# Mutating a helical minibinder against a gamma carbonic anhydrase family protein

The surface covered by this binder ran from a set of strands, across neighbouring loops and onto a helix of the target, a gamma carbonic anhydrase family protein from Bacteroidota. Much of it was hydrophobic, with histidines and positively charged side chains among the nonpolar ones.

Target sequence: MEKVFIAPNASVMGDVTFGKGVSVWYGAVIRADVEKIIIGDNTNIQDTAVLHADPGDPTIIGKSVTVGHGAIVHGAVVGDGSLIGMRATVLNKAKIGKGCIIGAHALVTEKMEIPDYSLAVGAPAKVIRQLTPEQAEKMKLGAQHYVDMAERHDRGEFPLVSTIE

Starting binder, 72 residues: PTEAERARDAFIARAVELLMAEFFADADGPSREYLDFIVEFTLELIAEFPLSPEMRERLRKEMQENKERVEQ

Computed backbone of the complex, before any changes:
């Protein structure tokens, strides 16, 4: 899918740059009102996730990244192919490398640097293992699933169940 | 095992549980290739870390339950 899918009830405003195949899901908030937010190709911003930035701390998300349900990425850099687990929080000036997995509910604190190909979990986040490049590449299949699902939602396969007539 | 080693193992076991929750939360249509990968990767983690046999058994059972739920 070359288009960007933005769910009808997502809130997207300000200086946002979208790559091809990006999807923004239901109830997500992307607010680039005081600093830019850049989102690379095929990245998905799942339901109720929040992207914000502060002056001097842009949010820059690479290609084929999954930002899980309810996650927060705030003024941070996320490398290509990474998974930000559901309800994880990534704070200002943090740098997450490429091919990383940030566990569900983890807290990546301000200025924390997570090396490429890391599995990091907990609050505060701690790297507990590395991934091989092959394993990290397979993580992109999860992001591709959301590219495919966005096409299905965009063409109306899943109408809202809010009207009974 | 020392108190520090027990605390670390418990922390890792919980991290694996949360990782399974993450991987299997939206399993309504991922490719078979991706499903095979997340199962293989999670089993690799369970085998790799020095968990007690009881904890390892519990995590493997939970993983099997997640896999069965997704494949239904």
């Amino acid at each position: 899918m070359e288009k960007v899918f933005i769910a009808p009830n997502a809130s997207v405003m300000g200086d946002v740059t979208f790559g091809k195949g990006v999807s923004v899901w239901y109830g997500a908030v992307i607010r680039a009102d005081v600093e830019k937010i850049i989102i690379g190709d095929n990245t998905n911003i799942q339901d109720t996730a929040v992207l914000h930035a502060d002056p001097g701390d842009p949010t820059i998300i690479g290609k084929s990244v999954t930002v899980g349900h309810g996650a927060i990425v705030h003024g941070a850099v996320v490398g290509d192919g990474s998974l930000i687990g559901m309800r994880a929080t990534v704070l200002n000036k943090a740098k997450i490398g490429k091919g990383c997995i940030i566990g569900a509910h983890a807290l990546v604190t301000e200025k924390m640097e997570i090396p490429d190909y890391s599995l990091a979990v907990g609050a505060p986040a701690k790297v507990i293992r590395q991934l091989t490049p092959e394993q990290a590449e397979k993580m992109k299949l999860g992001a591709q699933h959301y590219v495919d699902m966005a096409e299905r939602h965009d063409r109306g396969e899943f109408p809202l169940v809010s009207t009974i007539e | 095992p020392t108190e520090a080693e027990r605390a670390r193992d418990a922390f890792i076991a919980r991290a694996v549980e949360l990782l399974m929750a993450e991987f299997f939360a939206d399993a309504d249509g991922p490719s078979r290739e991706y499903l095979d990968f997340i199962v293989e990767f999670t089993l690799e983690l369970i085998a790799e870390f020095p968990l007690s046999p009881e904890m390892r058994e519990r995590l493997r059972k939970e993983m099997q339950e997640n896999k069965e739920r997704v494949e239904q």

All structures and binding outcomes here were computed by prediction, and none was measured in an experiment.

The binder's first helix lay against target V121, L83 and M86, and the loop after it reached target H69, H145 and Y146. Its second helix followed the target helix from G142 to Q135 and continued to R129. Each mutant was compared with the parent sequence, meaning the best design up to that point. Mutated positions always belong to the binder.

## The third helix and the second helix's binding face

The first mutant changed M to L at position 63, in the third helix, where the methionine had no lasting contact with the target. Predicted affinity increased, and L63 entered the parent sequence. The leucine made no steady contact either, so the interface did not explain the gain, though better packing within the binder was a possibility.

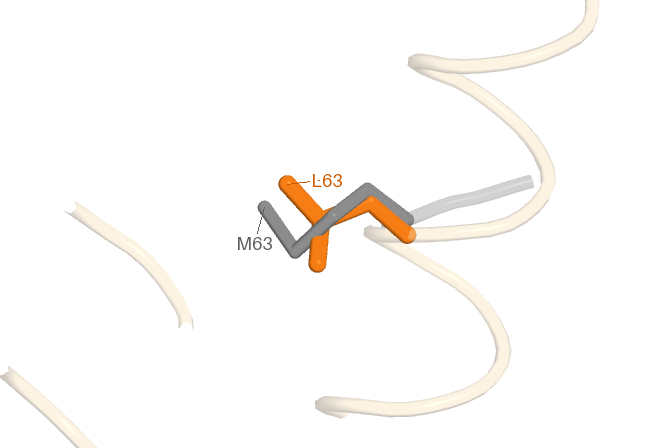
M to L at position 63, with the old side chain gray and the new one orange; target residues, blue in the close-ups, were too distant to draw here. Here and below, any dashes link polar atoms that lie close in one sampled model; the text follows the consensus of the predictions, so the two can differ.

Next came F to I at position 41, in the second helix, where the ring rested against target I101, L131 and Q135. This was predicted to diminish binding sharply and was dropped. Isoleucine kept only L131, and binder F23 shifted from target M139 to I101. The shorter, branched side chain probably could not fill the space the ring had occupied.

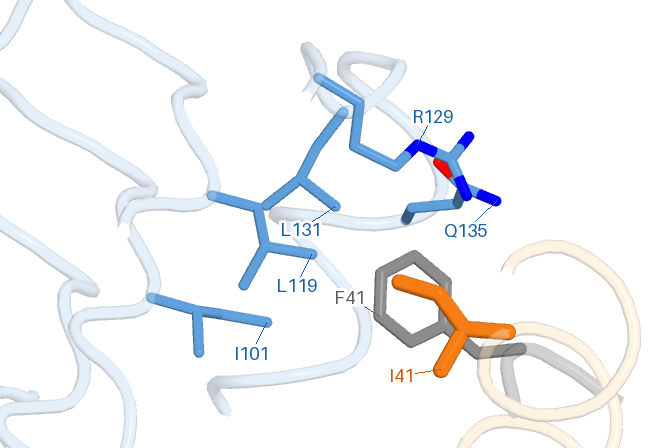
F to I at position 41, with target I101, L119, R129, L131 and Q135.

## The first helix and the connecting loop

One mutant combined F to W at position 11 with A to I at position 25. F11 had lain on target V121 and G122, while A25 grazed target M86. The pair was inferior by the score and was not kept. Tryptophan held V121 and traded G122 for target K126 and I128, while I25 still only brushed M86. Binder E22 and E48 also lost packing, so the added bulk may have nudged the binder out of place.

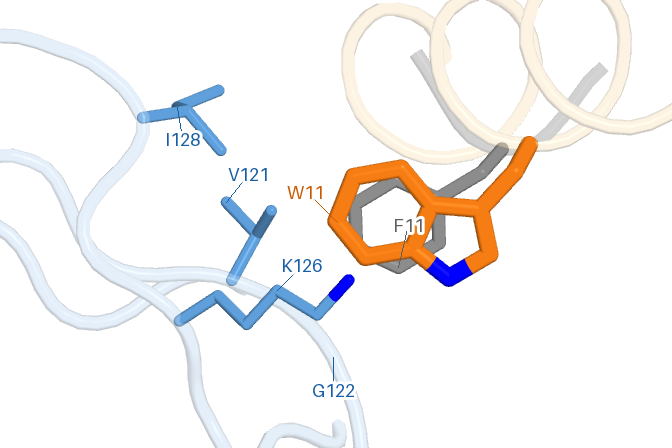
F to W at position 11, with target V121, G122, K126 and I128.

I to L at position 12 came with P to T at position 30. The isoleucine had pressed against target I128, and the proline had just reached target H145. Together they were predicted to boost binding, and both were carried forward. L12 eased away from I128, whereas T30 settled against H145 and binder E44 gained packing on target R129. The closer fit to the histidine may have helped, but neither mutation was tested alone.

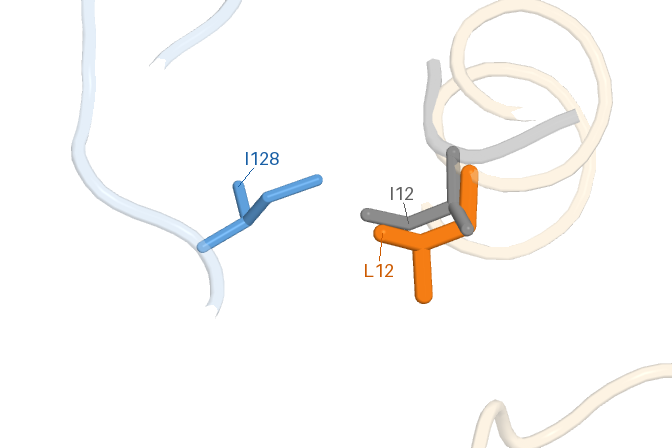
I to L at position 12, beside target I128.

## Along the target helix and toward R129

L to I at position 18 was paired with F to L at position 37. L18 had skimmed target A104, and F37 had covered target Q135, K138 and M139. Predicted affinity decreased, leaving the parent sequence unchanged. I18 sat closer to A104 and L37 kept the ring's partners, but binder T30 lost its packing on target H145, as did binder F41 on target I101. Those indirect losses may have outweighed the contacts gained.

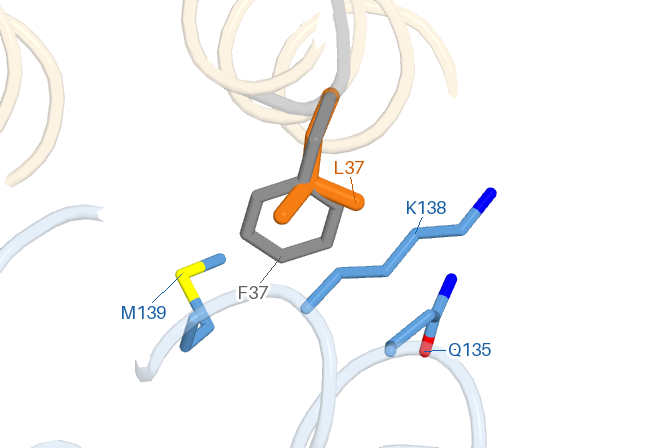
F to L at position 37, with target Q135, K138 and M139.

The next mutations were E to Y at position 44 and L to E at position 45. Both original residues leaned on target R129, and E44 also formed a salt bridge with it and a hydrogen bond to target Q135. By the score the mutant was far inferior, and it was discarded. Y44 kept only the packing. E45 formed its own salt bridge to R129, but binder E48 lost one, suggesting that the placement of the acids mattered.

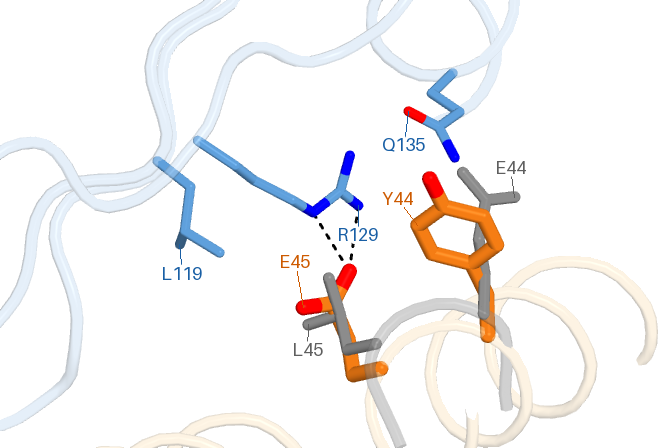
E to Y at position 44 and L to E at position 45, with target L119, R129 and Q135.

Another mutant carried F to Y at position 23 and F to S at position 41. F23 had contacted target M139, and F41 target I101, L131 and Q135. A large decrease in predicted affinity ruled it out. Y23 only grazed I101, and S41 had no stable partner, so lost hydrophobic packing was the likely cause.

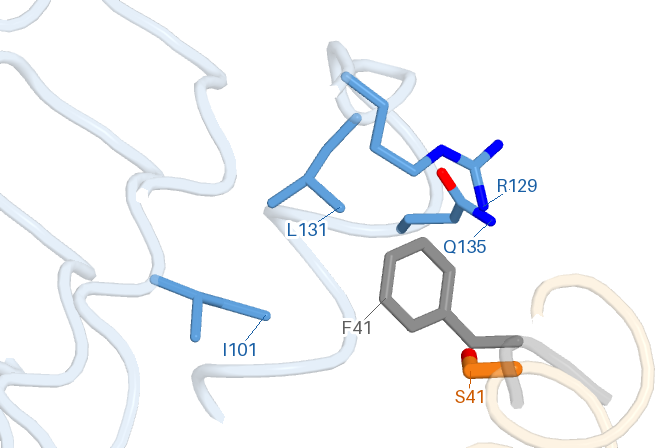
F to S at position 41, with target I101, R129, L131 and Q135.

## The loop at target H145 and positions off the interface

M to I at position 20 accompanied T to I at position 30. M20 had no persistent target contact, while T30 lay against target H145. This mutant was superior by the score and became the parent sequence. I20 stayed off the target, I30 kept H145, and binder E33 gained packing on target K138, though binder E22 lost target L83. A more hydrophobic side chain may have suited the histidine ring, or I20 may have helped through the binder's fold.

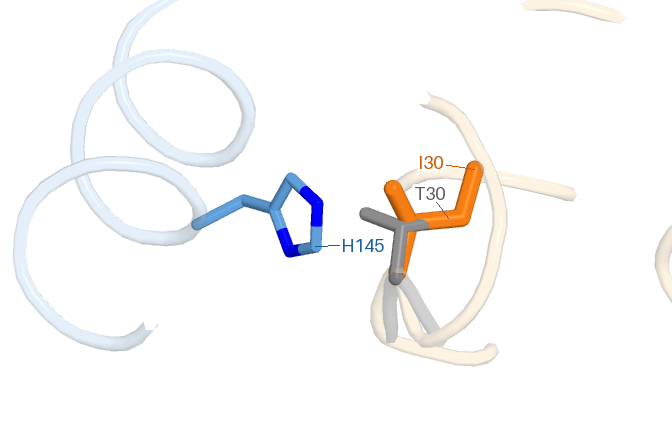
T to I at position 30, beside target H145.

A to G at position 47 altered a second-helix residue with no regular partner on the target. Predicted affinity was essentially unchanged, and the alanine stayed. Glycine made no contact either, and its tendency to loosen helices apparently cost little here.

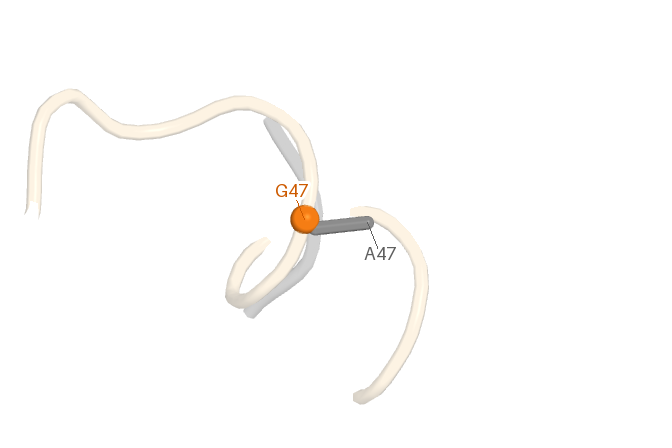
A to G at position 47, with no target residue near enough to draw.

## The target loop around M86 and the second helix

E to R at position 22 was tried with E to A at position 44. E22 had rested on target G85 and M86 and hydrogen bonded to the M86 backbone, while E44 had engaged target R129 and Q135. Predicted affinity decreased steeply, and neither mutation was kept. R22 lay on target L83 without the hydrogen bond, and A44 scarcely reached R129. An arginine side chain cannot accept a hydrogen bond as glutamate does, so the mutant probably suffered from losing polar anchors on both helices.

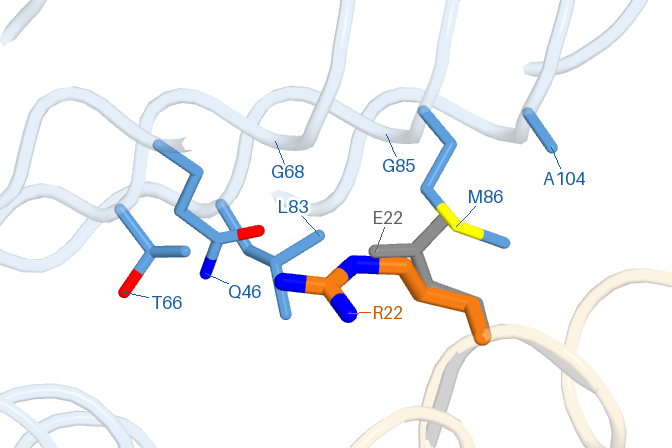
E to R at position 22, with target Q46, T66, G68, L83, G85, M86 and A104.

E to K at position 22 and F to V at position 41 replaced that same glutamate and the ring on target I101, L131 and Q135. The combination was predicted to diminish binding greatly and was set aside. Lysine hydrogen bonded to target Q46 and touched L83 and M86, while valine only brushed L131 and Q135. Since isoleucine at 41 had been so costly alone, valine could have accounted for much of the loss.

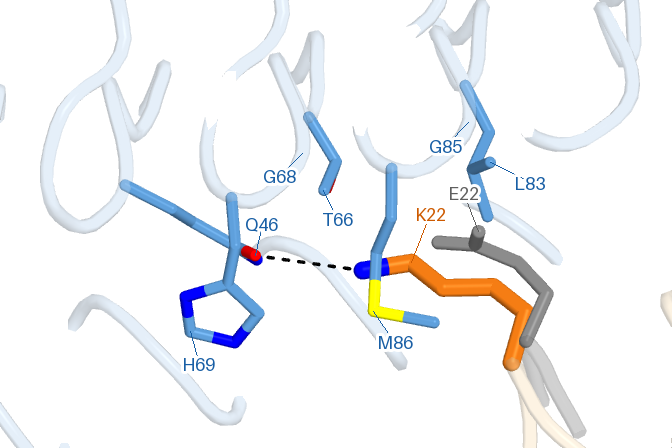
E to K at position 22, with target Q46, T66, G68, H69, L83, G85 and M86.

F to Y at position 41 was then joined with L to E at position 45, changing the ring on target I101, L131 and Q135 and the leucine on target R129. The parent sequence stood, as this mutant was far inferior by the score. Tyrosine retained the ring's contacts and E45 added a salt bridge to R129, although binder E33 and E44 lost some packing. Partly burying a hydroxyl or a charge may have been the penalty.

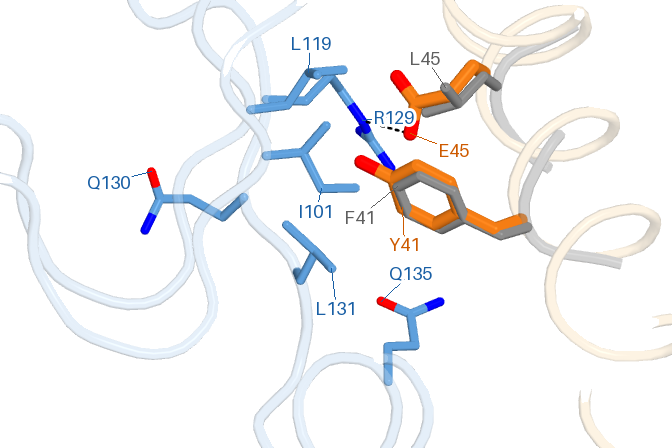
F to Y at position 41 and L to E at position 45, with target I101, L119, R129, Q130, L131 and Q135.

A to P at position 25 came with Y to Q at position 34. A25 had lightly touched target M86, and Y34 had covered target L141 and G142. Predicted affinity decreased by a wide margin, so both were dropped. P25 left the target, Q34 kept only L141, and the bonds from binder D26 to target H145 and binder E33 to target K138 disappeared. Proline may have distorted the loop, and glutamine lacked a flat ring to lay over the glycine.

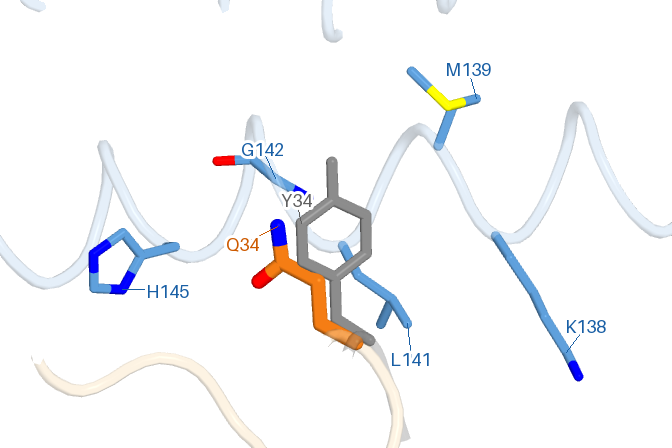
Y to Q at position 34, with target K138, M139, L141, G142 and H145.

E to T at position 22 and D to A at position 28 replaced the glutamate on target G85 and M86 and an aspartate that skimmed target H145. They were predicted to diminish binding and were not retained. T22 touched target L83 and bonded to the backbone of target A104 instead of M86. A28 took over binder D26's backbone hydrogen bond to H145, and binder E33 lost its salt bridge to target K138. The new bonds apparently did not make up for the old ones.

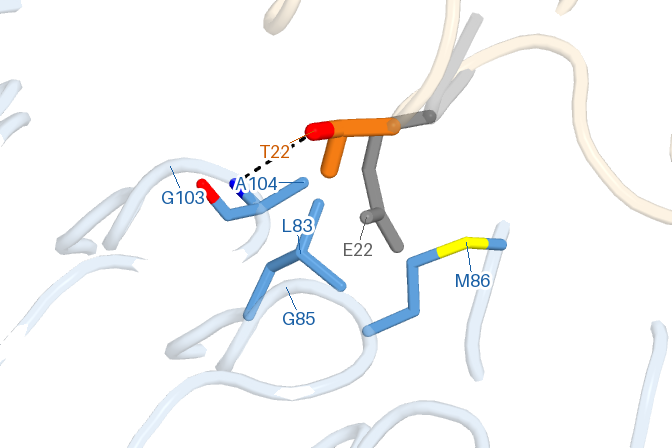
E to T at position 22, with target L83, G85, M86, G103 and A104.

## In and around the first helix

F to P at position 23 replaced the ring that met target M139. The result was far inferior by the score and was rejected. Proline had no steady target contact and, lacking a backbone NH, probably disturbed the helix too.

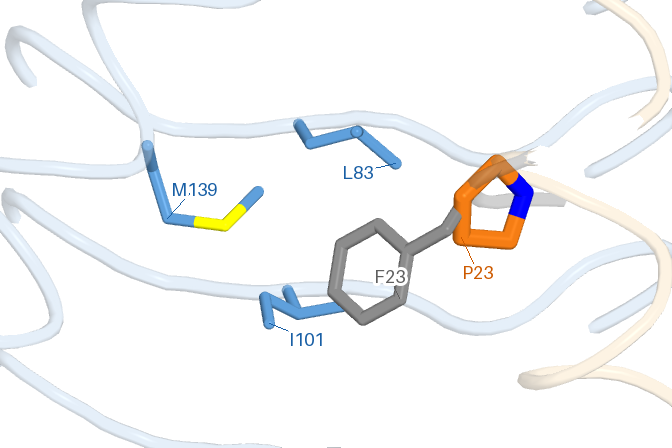
F to P at position 23, with target L83, I101 and M139.

A to E at position 7 changed a residue that made no sustained target contact. Predicted binding held about level, and the parent sequence was retained. The glutamate also stayed clear of the target, presumably leaving its charge in solvent.

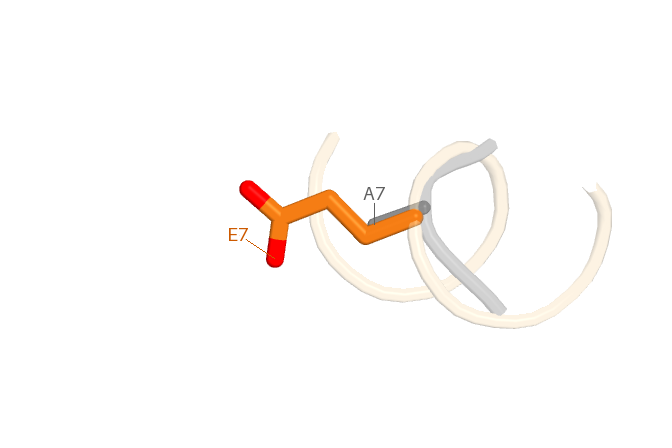
A to E at position 7, with no target residue within drawing range.

F to I at position 23 again replaced the partner of target M139. Predicted affinity decreased, though less than with proline, and F23 remained. Isoleucine found no lasting contact, suggesting that hydrophobicity without the ring's reach was insufficient.

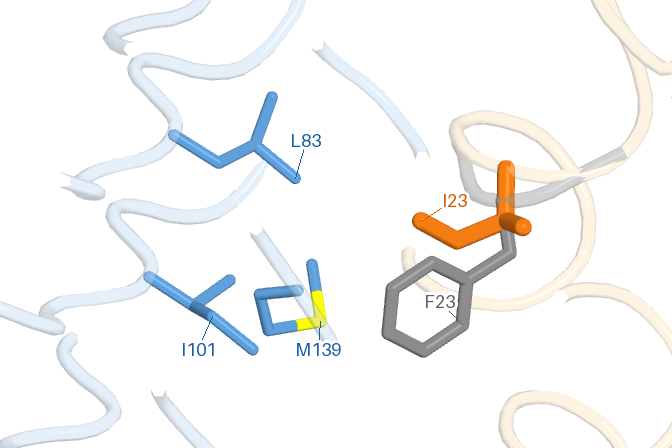
F to I at position 23, with target L83, I101 and M139.

L to Y at position 12 was combined with A to V at position 25. In this parent sequence L12 rested on target I128, and A25 grazed target M86. The mutant was about equal by the score and was not adopted. Y12 kept I128, and V25 packed against target H69 and M86, so extra contact brought no evident predicted benefit.

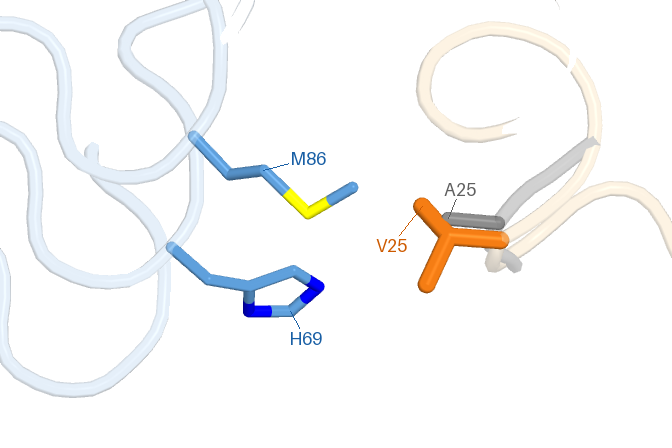
A to V at position 25, with target H69 and M86.

## The whole interface

The best design carried I to L at position 12, M to I at position 20, P to I at position 30 and M to L at position 63. It was far superior to the start by the score, and its interface was predicted with confidence.

Final binder: PTEAERARDAFLARAVELLIAEFFADADGISREYLDFIVEFTLELIAEFPLSPEMRERLRKELQENKERVEQ

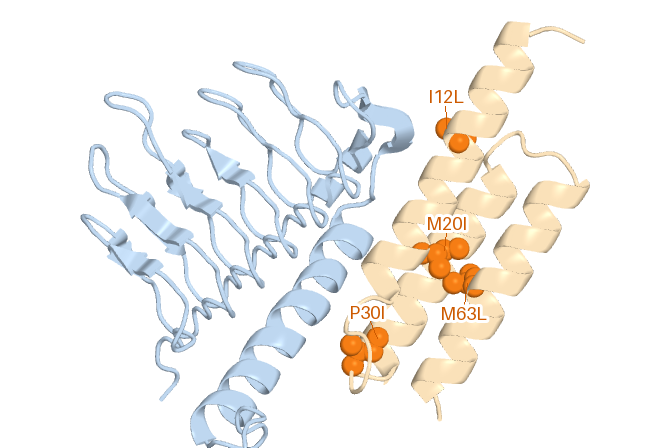
The final complex, with the target pale blue, the binder pale orange and side chains that differ from the start as orange spheres.

The predictions favored a binder with aromatic rings on the target's hydrophobic surface. Single mutations gave the clearest support to binder F41, on target I101, L131 and Q135, and binder F23, on target M139. Paired mutations suggested keeping F11, Y34 and F37 as well, along with leucine at 45 and isoleucine at 30.

Around that core, the favored design placed acids precisely: binder E22 at the target M86 backbone, E44 and E48 at target R129, E33 at target K138, and D26 at target H69 and Y146. Of these, only E22 and E44 were mutated, and never alone. The predictions argued against smaller side chains at 23 or 41 and proline at 23, and less directly against proline at 25, a positive charge at 22 and glutamate at 45.